The binder in this exercise covers a patch of a bacterial carbonic anhydrase where β-strands meet short helices and loops. Every structure and every effect on binding described here comes from computation, with nothing measured.

Target: MAGNQRYVAGQLVHHHQSSKRIRAIATGQHPFAIILGCADSRVPPEIIFDQGLGDLFVIRVAGNILDDAILGSIEYAVKELGTSLVLVLGHERCGAVAATVKHAEVLGHISILLNAIQPAVDRVKHEPGDLLDNAVRANIKLVVEQLKSSLPVAELIQQNRVKIVGAQYNLDRGAVEMIT

Starting binder, a helical miniprotein of 93 residues: GMSLREALEFLRENGSEMSFSAMFEFIMRVHLQNGDDKQENAAVAFIMNTNIALSRIEAALEAAGDYDEDEIHEILLEELLERFEEFLDRHGL

Folding the sequences together gives this model.
């Protein structure tokens, strides 16, 4: 009873802003920021930033990794929509990073995710502290580096048309810590 | 260009007529135009974390049911302005 009432109240709280946002989006897409985030259901940028950074261009993939389709989406948002901020948003206790740290045996295309994360794990595996936490932060840094070094994106940065930053969402505090 | 302190004063005068998405976009745009690498990530953190905080305060106020939409807006605006001023003071801006 209480949990259902809180859920319904939470939905009602956001409906007014959703209706206003729907009308604003209908006239055209003008995202303020691109969020490259994890697919983890606990980290939905649209809900976390409900009071809005403006419209968001949201890309989600397990482990907040980078590939050619994600690069194309970011380039599109910068070039065609004029978006000038990219936030690579990782989070504490990311399952894809954890699986990579554990050398999980995986089948099929999940290996693409773990292979993309492995260089970040390798960078920090000898550092003191919690390996998973270190690897999550290192993976954010790796993705930021990969974005900055991609030729079309690097040119956009040099032209002052886009800025790329990395951050970690803390699941317990519900707060963002900049990683750079 | 406009300083972040001038942006704070602009929002004090005009924020009652602005959406929060417009206010945060305005703050970020002023920040990016100033080009101060030293404060760069701190300003992004301020914007992101303040946005999260306001969303939670709004949800709590709406659940309580004691406030209309305009009252909620003013409460959230006051919180934004307080956090923005504290951020600027902390960073010597």
């Amino acid at each position: 009873m209480a949990g259902n009432q809180r859920y319904v109240a939470g939905q009602l709280v956001h409906h007014h802003q959703s209706s206003k946002r729907i009308r604003a989006i209908a006239t055209g897409q003008h995202p303020f920021a691109i969020i490259l985030g994890c697919a983890d259901s606990r980290v939905p940028p649209e809900i976390i930033f409900d009071q809005g950074l403006g419209d968001l261009f949201v890309i989600r993939v397990a482990g907040n990794i980078l590939d050619d389709a994600i690069l194309g989406s970011i380039e599109y948002a910068v070039k065609e929509l004029g978006t000038s901020l990219v936030l690579v948003l990782g989070h504490e206790r990311c399952g894809a990073v954890a699986a990579t740290v554990k050398h999980a045996e995986v089948l099929g295309h999940i290996s693409i995710l773990l292979n993309a994360i492995q260089p970040a794990v390798d960078r920090v595996k000898h550092e003191p502290g919690d390996l998973l936490d270190n690897a999550v932060r290192a993976n954010i840094k790796l993705v930021v580096e990969q974005l900055k070094s991609s030729l079309p994106v690097a040119e956009l940065i040099q032209q002052n048309r886009v800025k790329i930053v990395g951050a970690q969402y803390n699941l317990d505090r519900g707060a963002v810590e900049m990683i750079t | 260009g406009m300083s972040l302190r001038e942006a704070l004063e602009f929002l004090r005068e005009n924020g009652s007529e602005m959406s929060f998405s417009a206010m945060f976009e305005f703050i970020m745009r002023v920040h990016l135009q100033n080009g101060d690498d030293k404060q760069e990530n701190a300003a992004v953190a301020f914007i992101m974390n303040t946005n999260i905080a306001l969303s939670r305060i709004e949800a709590a106020l709406e659940a309580a049911g004691d406030y209309d939409e305009d009252e909620i807006h003013e409460i959230l605006l006051e919180e934004l302005l307080e956090r923005f001023e504290e951020f600027l003071d902390r960073h010597g801006l």

Each step makes a few swaps in the baseline, the best design so far. Swapped residues always belong to the binder, and the residues they touch belong to the target.

What does F20L + F24G + L54M do, when Phe24 grazes the target's Phe32 and Leu53, and Phe20 and Leu54 make no lasting contact? The predicted loss is large, and no reliable pose emerges. Removing aromatic bulk and putting glycine in a helix may loosen the binder's fold.

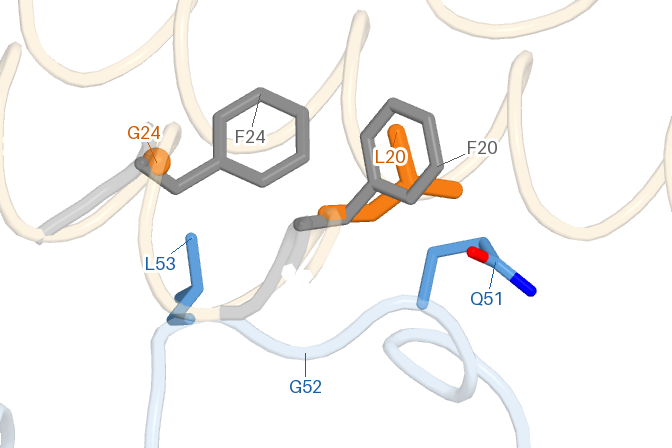
F24G and F20L, overlaid on the earlier pose near the target's Gln51, Gly52 and Leu53, with old side chains gray, new ones orange and target residues blue. Dashes in these pictures mark polar contacts in a single prediction; the description keeps to bonds found in a majority of the models.

How does K38E + E40D + E58A fare? Lys38 has no steady partner, Glu40 forms a salt bridge with the target's Lys163, and Glu58 hydrogen-bonds to Gln17. The calculation disfavors it and leaves its placement uncertain. Alanine cannot keep that hydrogen bond, but no swap can be singled out.

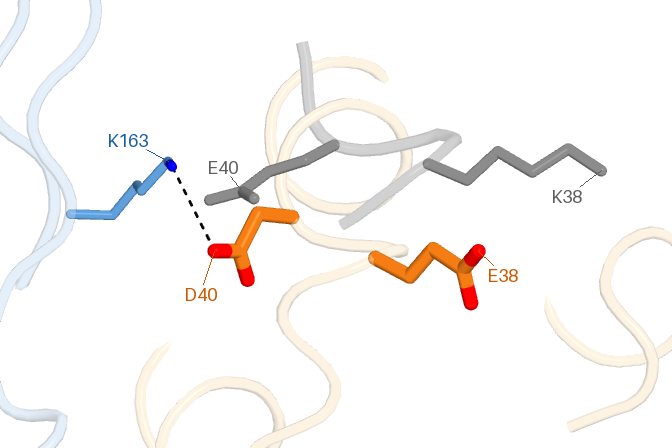
E40D and K38E beside the target's Lys163.

Ser21 rests on the target's Gly54, Phe24 brushes Phe32 and Leu53, and Asn51 lies against Phe49. What follows from S21T + F24W + N51Q? Binding is predicted to weaken sharply, with no dependable pose. Each replacement is larger, so crowding is plausible.

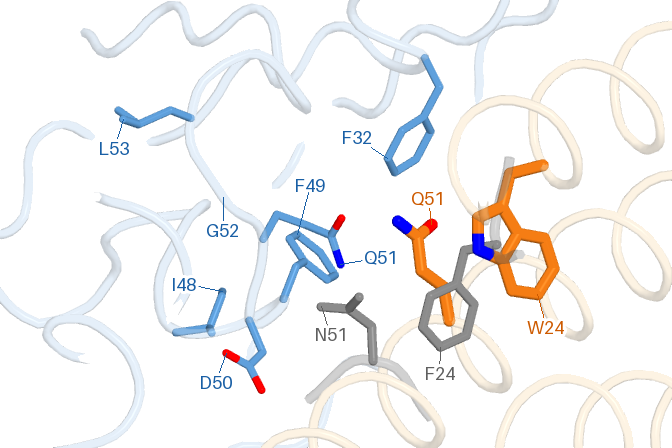
N51Q and F24W near the target's Phe32, Phe49 and Leu53.

What about N49I + N51D + R56M? Asn49 hydrogen-bonds to the target's Val176 backbone, Asn51 meets Phe49, and Arg56 bonds to Tyr169 while lying on Gly174. The result is a large predicted loss without a credible pose. Isoleucine and methionine side chains cannot donate those bonds, and aspartate brings charge toward a hydrophobic ring.

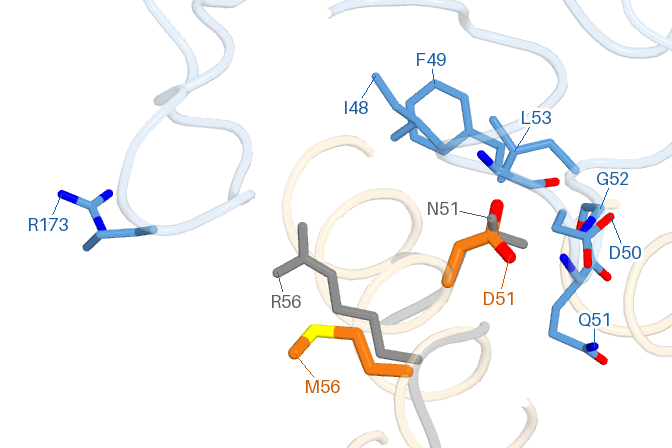
R56M and N51D, overlaid on the earlier pose near the target's Ile48, Phe49 and Arg173.

Where does I47E + E58P + E62D lead, given that only Glu58 has a steady partner, the target's Gln17? The modelled interface deteriorates badly, and the binder's position is unresolved. All three swaps lie in the third helix, which proline could disrupt.

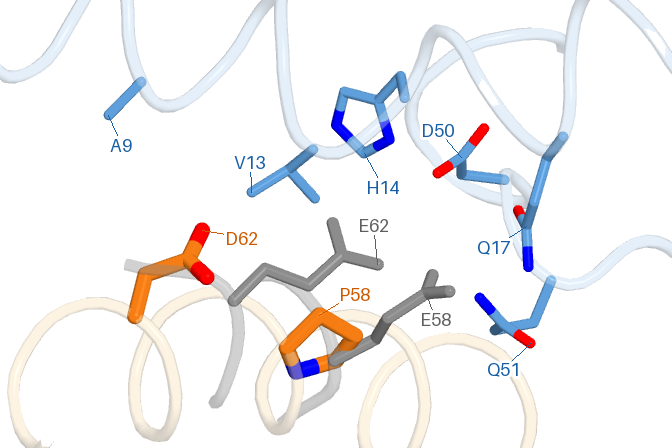
E58P and E62D, overlaid on the earlier pose near the target's His14, Gln17 and Gln51.

Phe24 lightly touches the target's Phe32 and Leu53, while Glu40 pairs with Lys163. How does F24K + E40T compare? It is strongly disfavored by the calculation, which finds no convincing pose. Losing both an aromatic side chain and a charge pair may explain this.

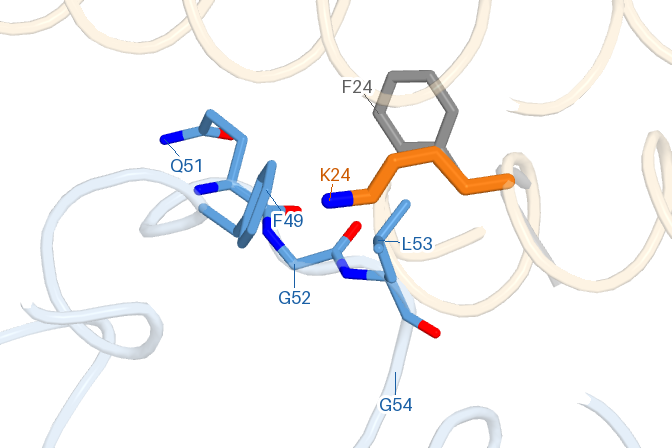
F24K, overlaid on the earlier pose near the target's Phe49, Leu53 and Gly54.

What comes of A45G + S55N + E58K, where Ala45 sits on the target's Met178, Ser55 skims Ile48, Phe49 and Gln51, and Glu58 bonds to Gln17? This is a predicted gain and becomes the baseline. The pose shifts, and Gly45 only grazes Met178. Asn55 hydrogen-bonds to the target's backbone at Ile47 and Ile48 and packs against Gln51, while Lys58 bonds to the Gln51 backbone and lies on Leu53. Longer donors reaching exposed backbone probably help, though the credit cannot be divided.

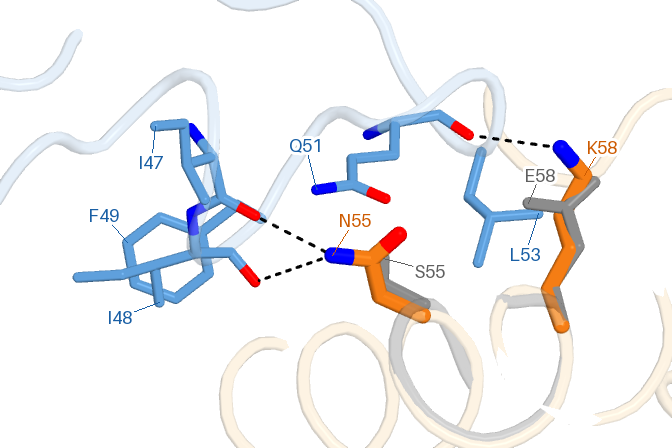
S55N and E58K with the target's Ile47, Ile48, Gln51 and Leu53, the old binder overlaid on the new pose.

Ser16 and Asp68 have no steady partners, while Asn41 now hydrogen-bonds to the target's Lys163 and the Thr180 backbone. What does S16V + N41Y + D68Y bring? The variant is predicted to bind far more weakly, and its pose is unreliable. Tyrosine may be too bulky at position 41.

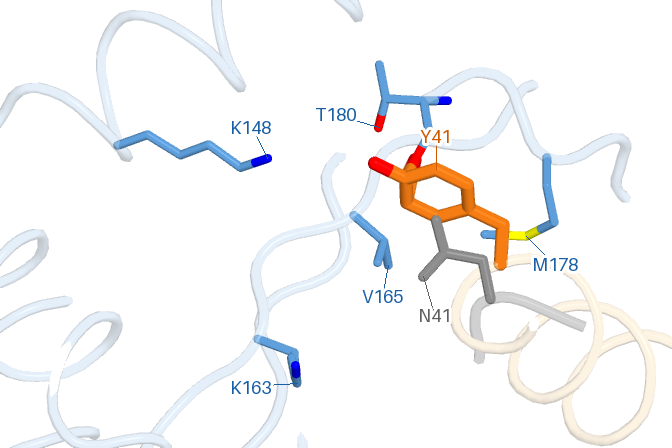
N41Y near the target's Lys163, Val165, Met178 and Thr180.

How does the design respond to S19T + V44A, with Ser19 grazing the target's Arg23 and Val44 contacting Leu85, Val165 and Met178? The modelled interface improves, and both swaps are carried forward. Thr19 still just grazes Arg23, and Ala44 keeps Leu85 and Val165. The binder's Asp37 gains a salt bridge to Lys163 and its Asn51 reaches Phe32, although Asn55 loses its bond to Ile48. A smaller residue at 44 may let the helix settle closer.

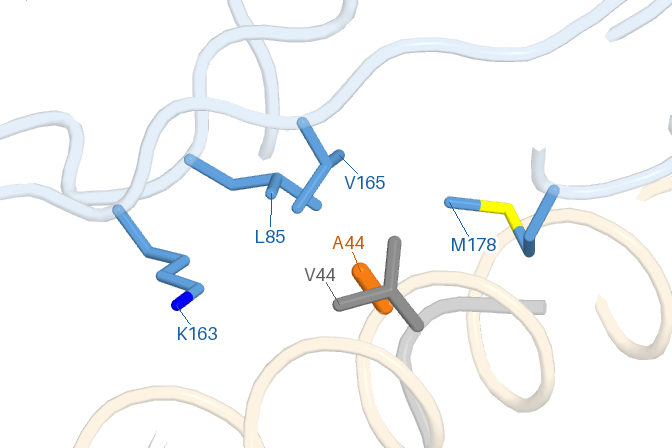
V44A among the target's Leu85, Lys163, Val165 and Met178.

Glu25 skirts the target's loops around Phe32 and Gly82, Ala44 touches Leu85 and Val165, and Leu76 rests on Leu53. What is the effect of E25Q + A44Y + L76W? A large loss is predicted, with the binder in a different pose. Gln25 packs on Phe32 and bonds to Gln51 and Asp55, Tyr44 adds Met178, and Trp76 has no lasting contact. The big rings may force this rearrangement.

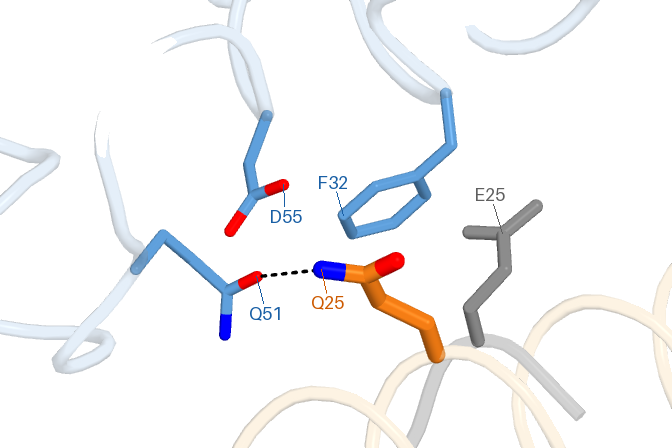
E25Q with the target's Phe32, Gln51 and Asp55, the old binder overlaid on the new pose.

What happens with E40Y + M48A + I52T? Glu40 pairs with the target's Lys163, Met48 lies against Phe32, Phe49 and Leu87, and Ile52 covers Ile48, Phe49 and Val176. These swaps are predicted to weaken binding greatly, leaving no trustworthy pose. They probably strip away hydrophobic packing along with the salt bridge.

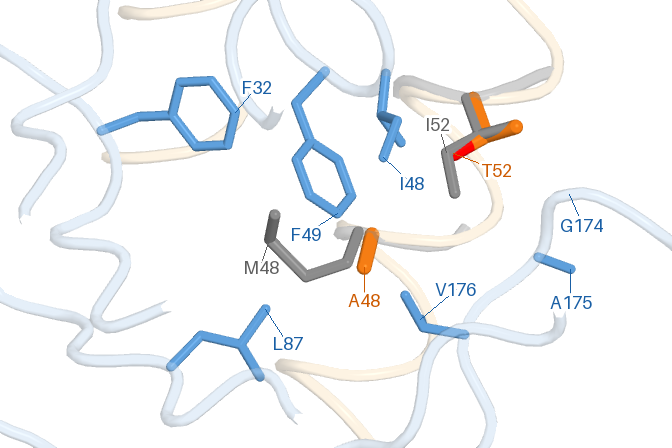
M48A and I52T, overlaid on the earlier pose near the target's Phe32, Ile48, Phe49 and Leu87.

Glu17 has no steady partner, Glu25 brushes the target's Phe32 and nearby loops, and Asp70 grazes Ser18. How does E17L + E25D + D70P turn out? The calculation disfavors it heavily. Asp25 packs on Phe32, but the pose shifts, and the binder's Ser21 trades bonds to the backbone of His30 and Leu53 for one to Asp55. Pro70 may distort the fourth helix, though the contacts leave the cause open.

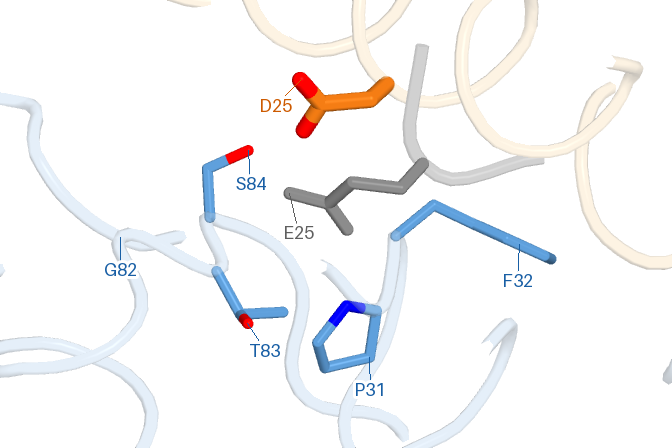
E25D near the target's Pro31, Phe32 and Gly82.

What of S16P + E40D + N41L, where Ser16 has no lasting contact, Glu40 pairs with the target's Lys163, and Asn41 bonds to Lys163 and touches Thr180? The variant is predicted to bind more tightly and takes over as the baseline. Pro16 stays out of contact, Asp40 preserves the salt bridge, and Leu41 packs against Val165, Met178 and Thr180. Leucine plausibly suits this nonpolar strand surface without tyrosine's bulk. E40D also appeared in an earlier predicted loss, a reminder that grouped swaps share their outcome.

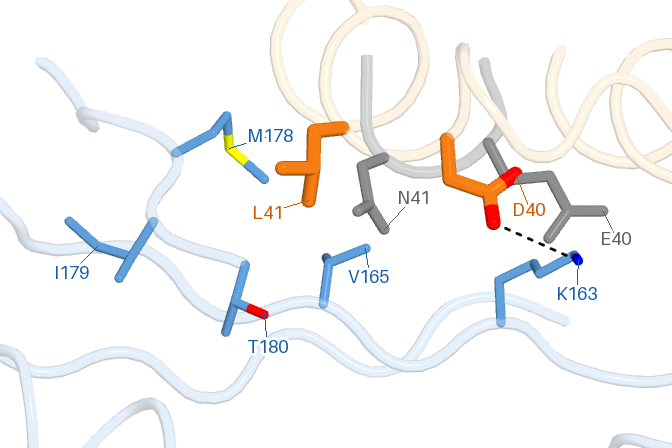
N41L and E40D with the target's Lys163, Val165, Met178 and Thr180.

Ser21 grazes the target's His30, Phe32 and Asp55, Glu25 now lies on Phe32, and Arg29 bonds to the Gly82 backbone. What does S21A + E25S + R29K do? Predicted binding is essentially unchanged, so the baseline stays. Ala21 rests on Gly54 and Asp55 and makes a backbone bond with Leu53, Ser25 still meets Phe32, and Lys29 keeps the Gly82 bond. This edge seems tolerant.

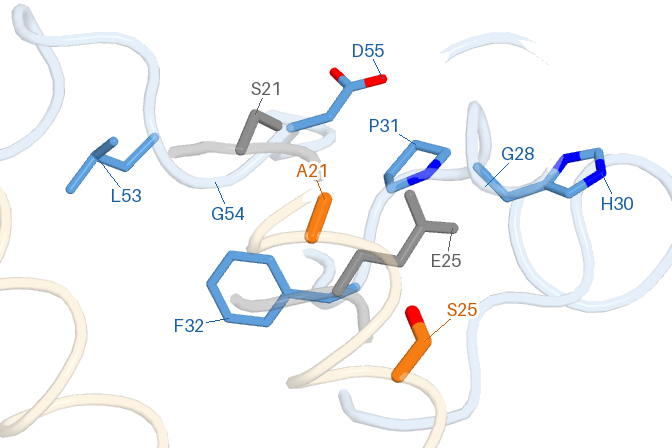
S21A and E25S near the target's Phe32, Leu53, Gly54 and Asp55.

And S21A + R29K + A60R, with Ser21 and Arg29 placed as before and Ala60 lacking a partner? The calculation rates it about level, and the baseline is retained. Ala21 bonds through its backbone to the target's Leu53, Lys29 holds Gly82, and Arg60 finds no steady contact. The binder's Asp70 gains a salt bridge to the target's Arg21, without evident benefit.

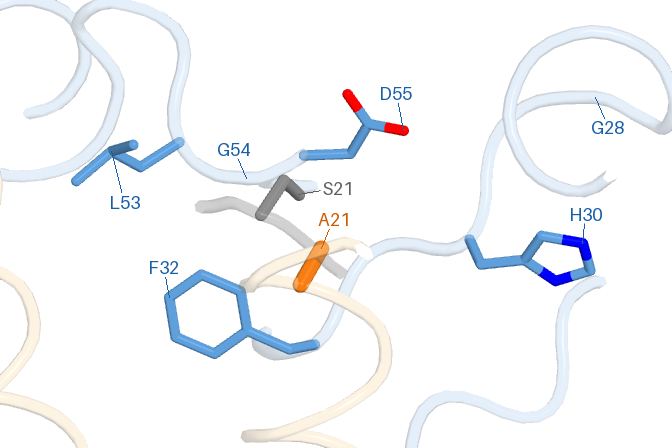
S21A near the target's His30, Leu53 and Gly54.

Ala22 makes no lasting contact, Asp40 pairs with the target's Lys163, and Met48 touches Phe32, Phe49 and Leu87. How does A22H + D40E + M48F fare? The modelled interface deteriorates markedly. His22 meets His30, Glu40 keeps the salt bridge, and Phe48 extends to Ala33, Ile35 and Leu85, while the binder's Ala44 loses Leu85. Since earlier baselines carried Glu40, the rigid Phe48 or the new histidine is the likelier cause, despite their added contacts.

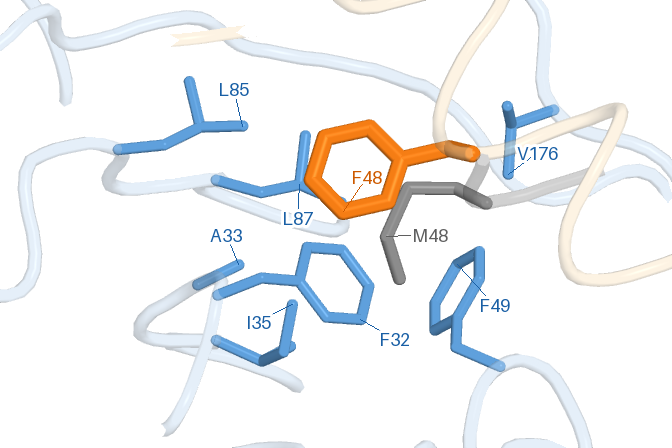
M48F among the target's Phe32, Ala33, Ile35, Phe49, Leu85 and Leu87.

The best design carries A45G + S55N + E58K, S19T + V44A and S16P + E40D + N41L. It is predicted to bind far more tightly than the starting binder, with a confidently modelled interface.

Best design: GMSLREALEFLRENGPEMTFSAMFEFIMRVHLQNGDDKQDLAAAGFIMNTNIALNRIKAALEAAGDYDEDEIHEILLEELLERFEEFLDRHGL

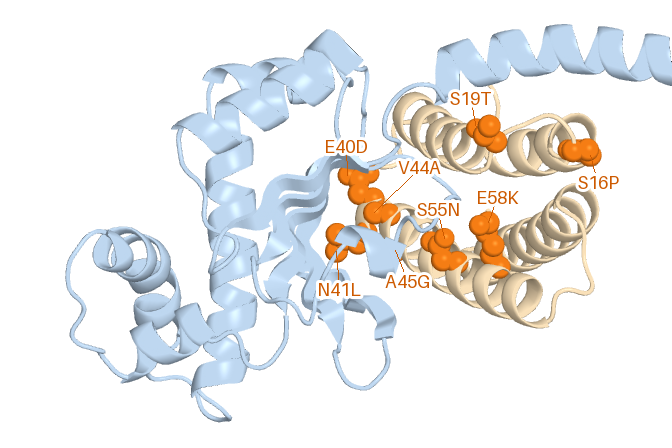
The final complex, with the target pale blue, the binder pale orange and side chains that differ from the start as orange spheres.

The predictions favor a helix laid along the target's hydrophobic patch with modestly sized side chains. On the binder, that means leucine at 41 against Val165 and Met178, alanine at 44 against Leu85 and Val165, flexible methionine at 48 against Phe32, Phe49 and Leu87, and isoleucine at 52 against Ile48 and Phe49. The neighboring helix adds Phe24 on the target's Phe32 and Met28 on Leu85.

Around this core, the favored design places acids at binder positions 37 and 40 to meet the target's Lys163. Its Arg29, Asn49, Asn51 and Arg56 hydrogen-bond to the target's backbone, and Asn55 packs against the target's Gln51.

The calculations argue against aromatic rings at binder positions 41, 44 and 48, replacing Phe24, trimming Met48 and Ile52, dropping the acid at 40, and putting proline in a helix. Because swaps always came in groups, each of these warnings is an inference.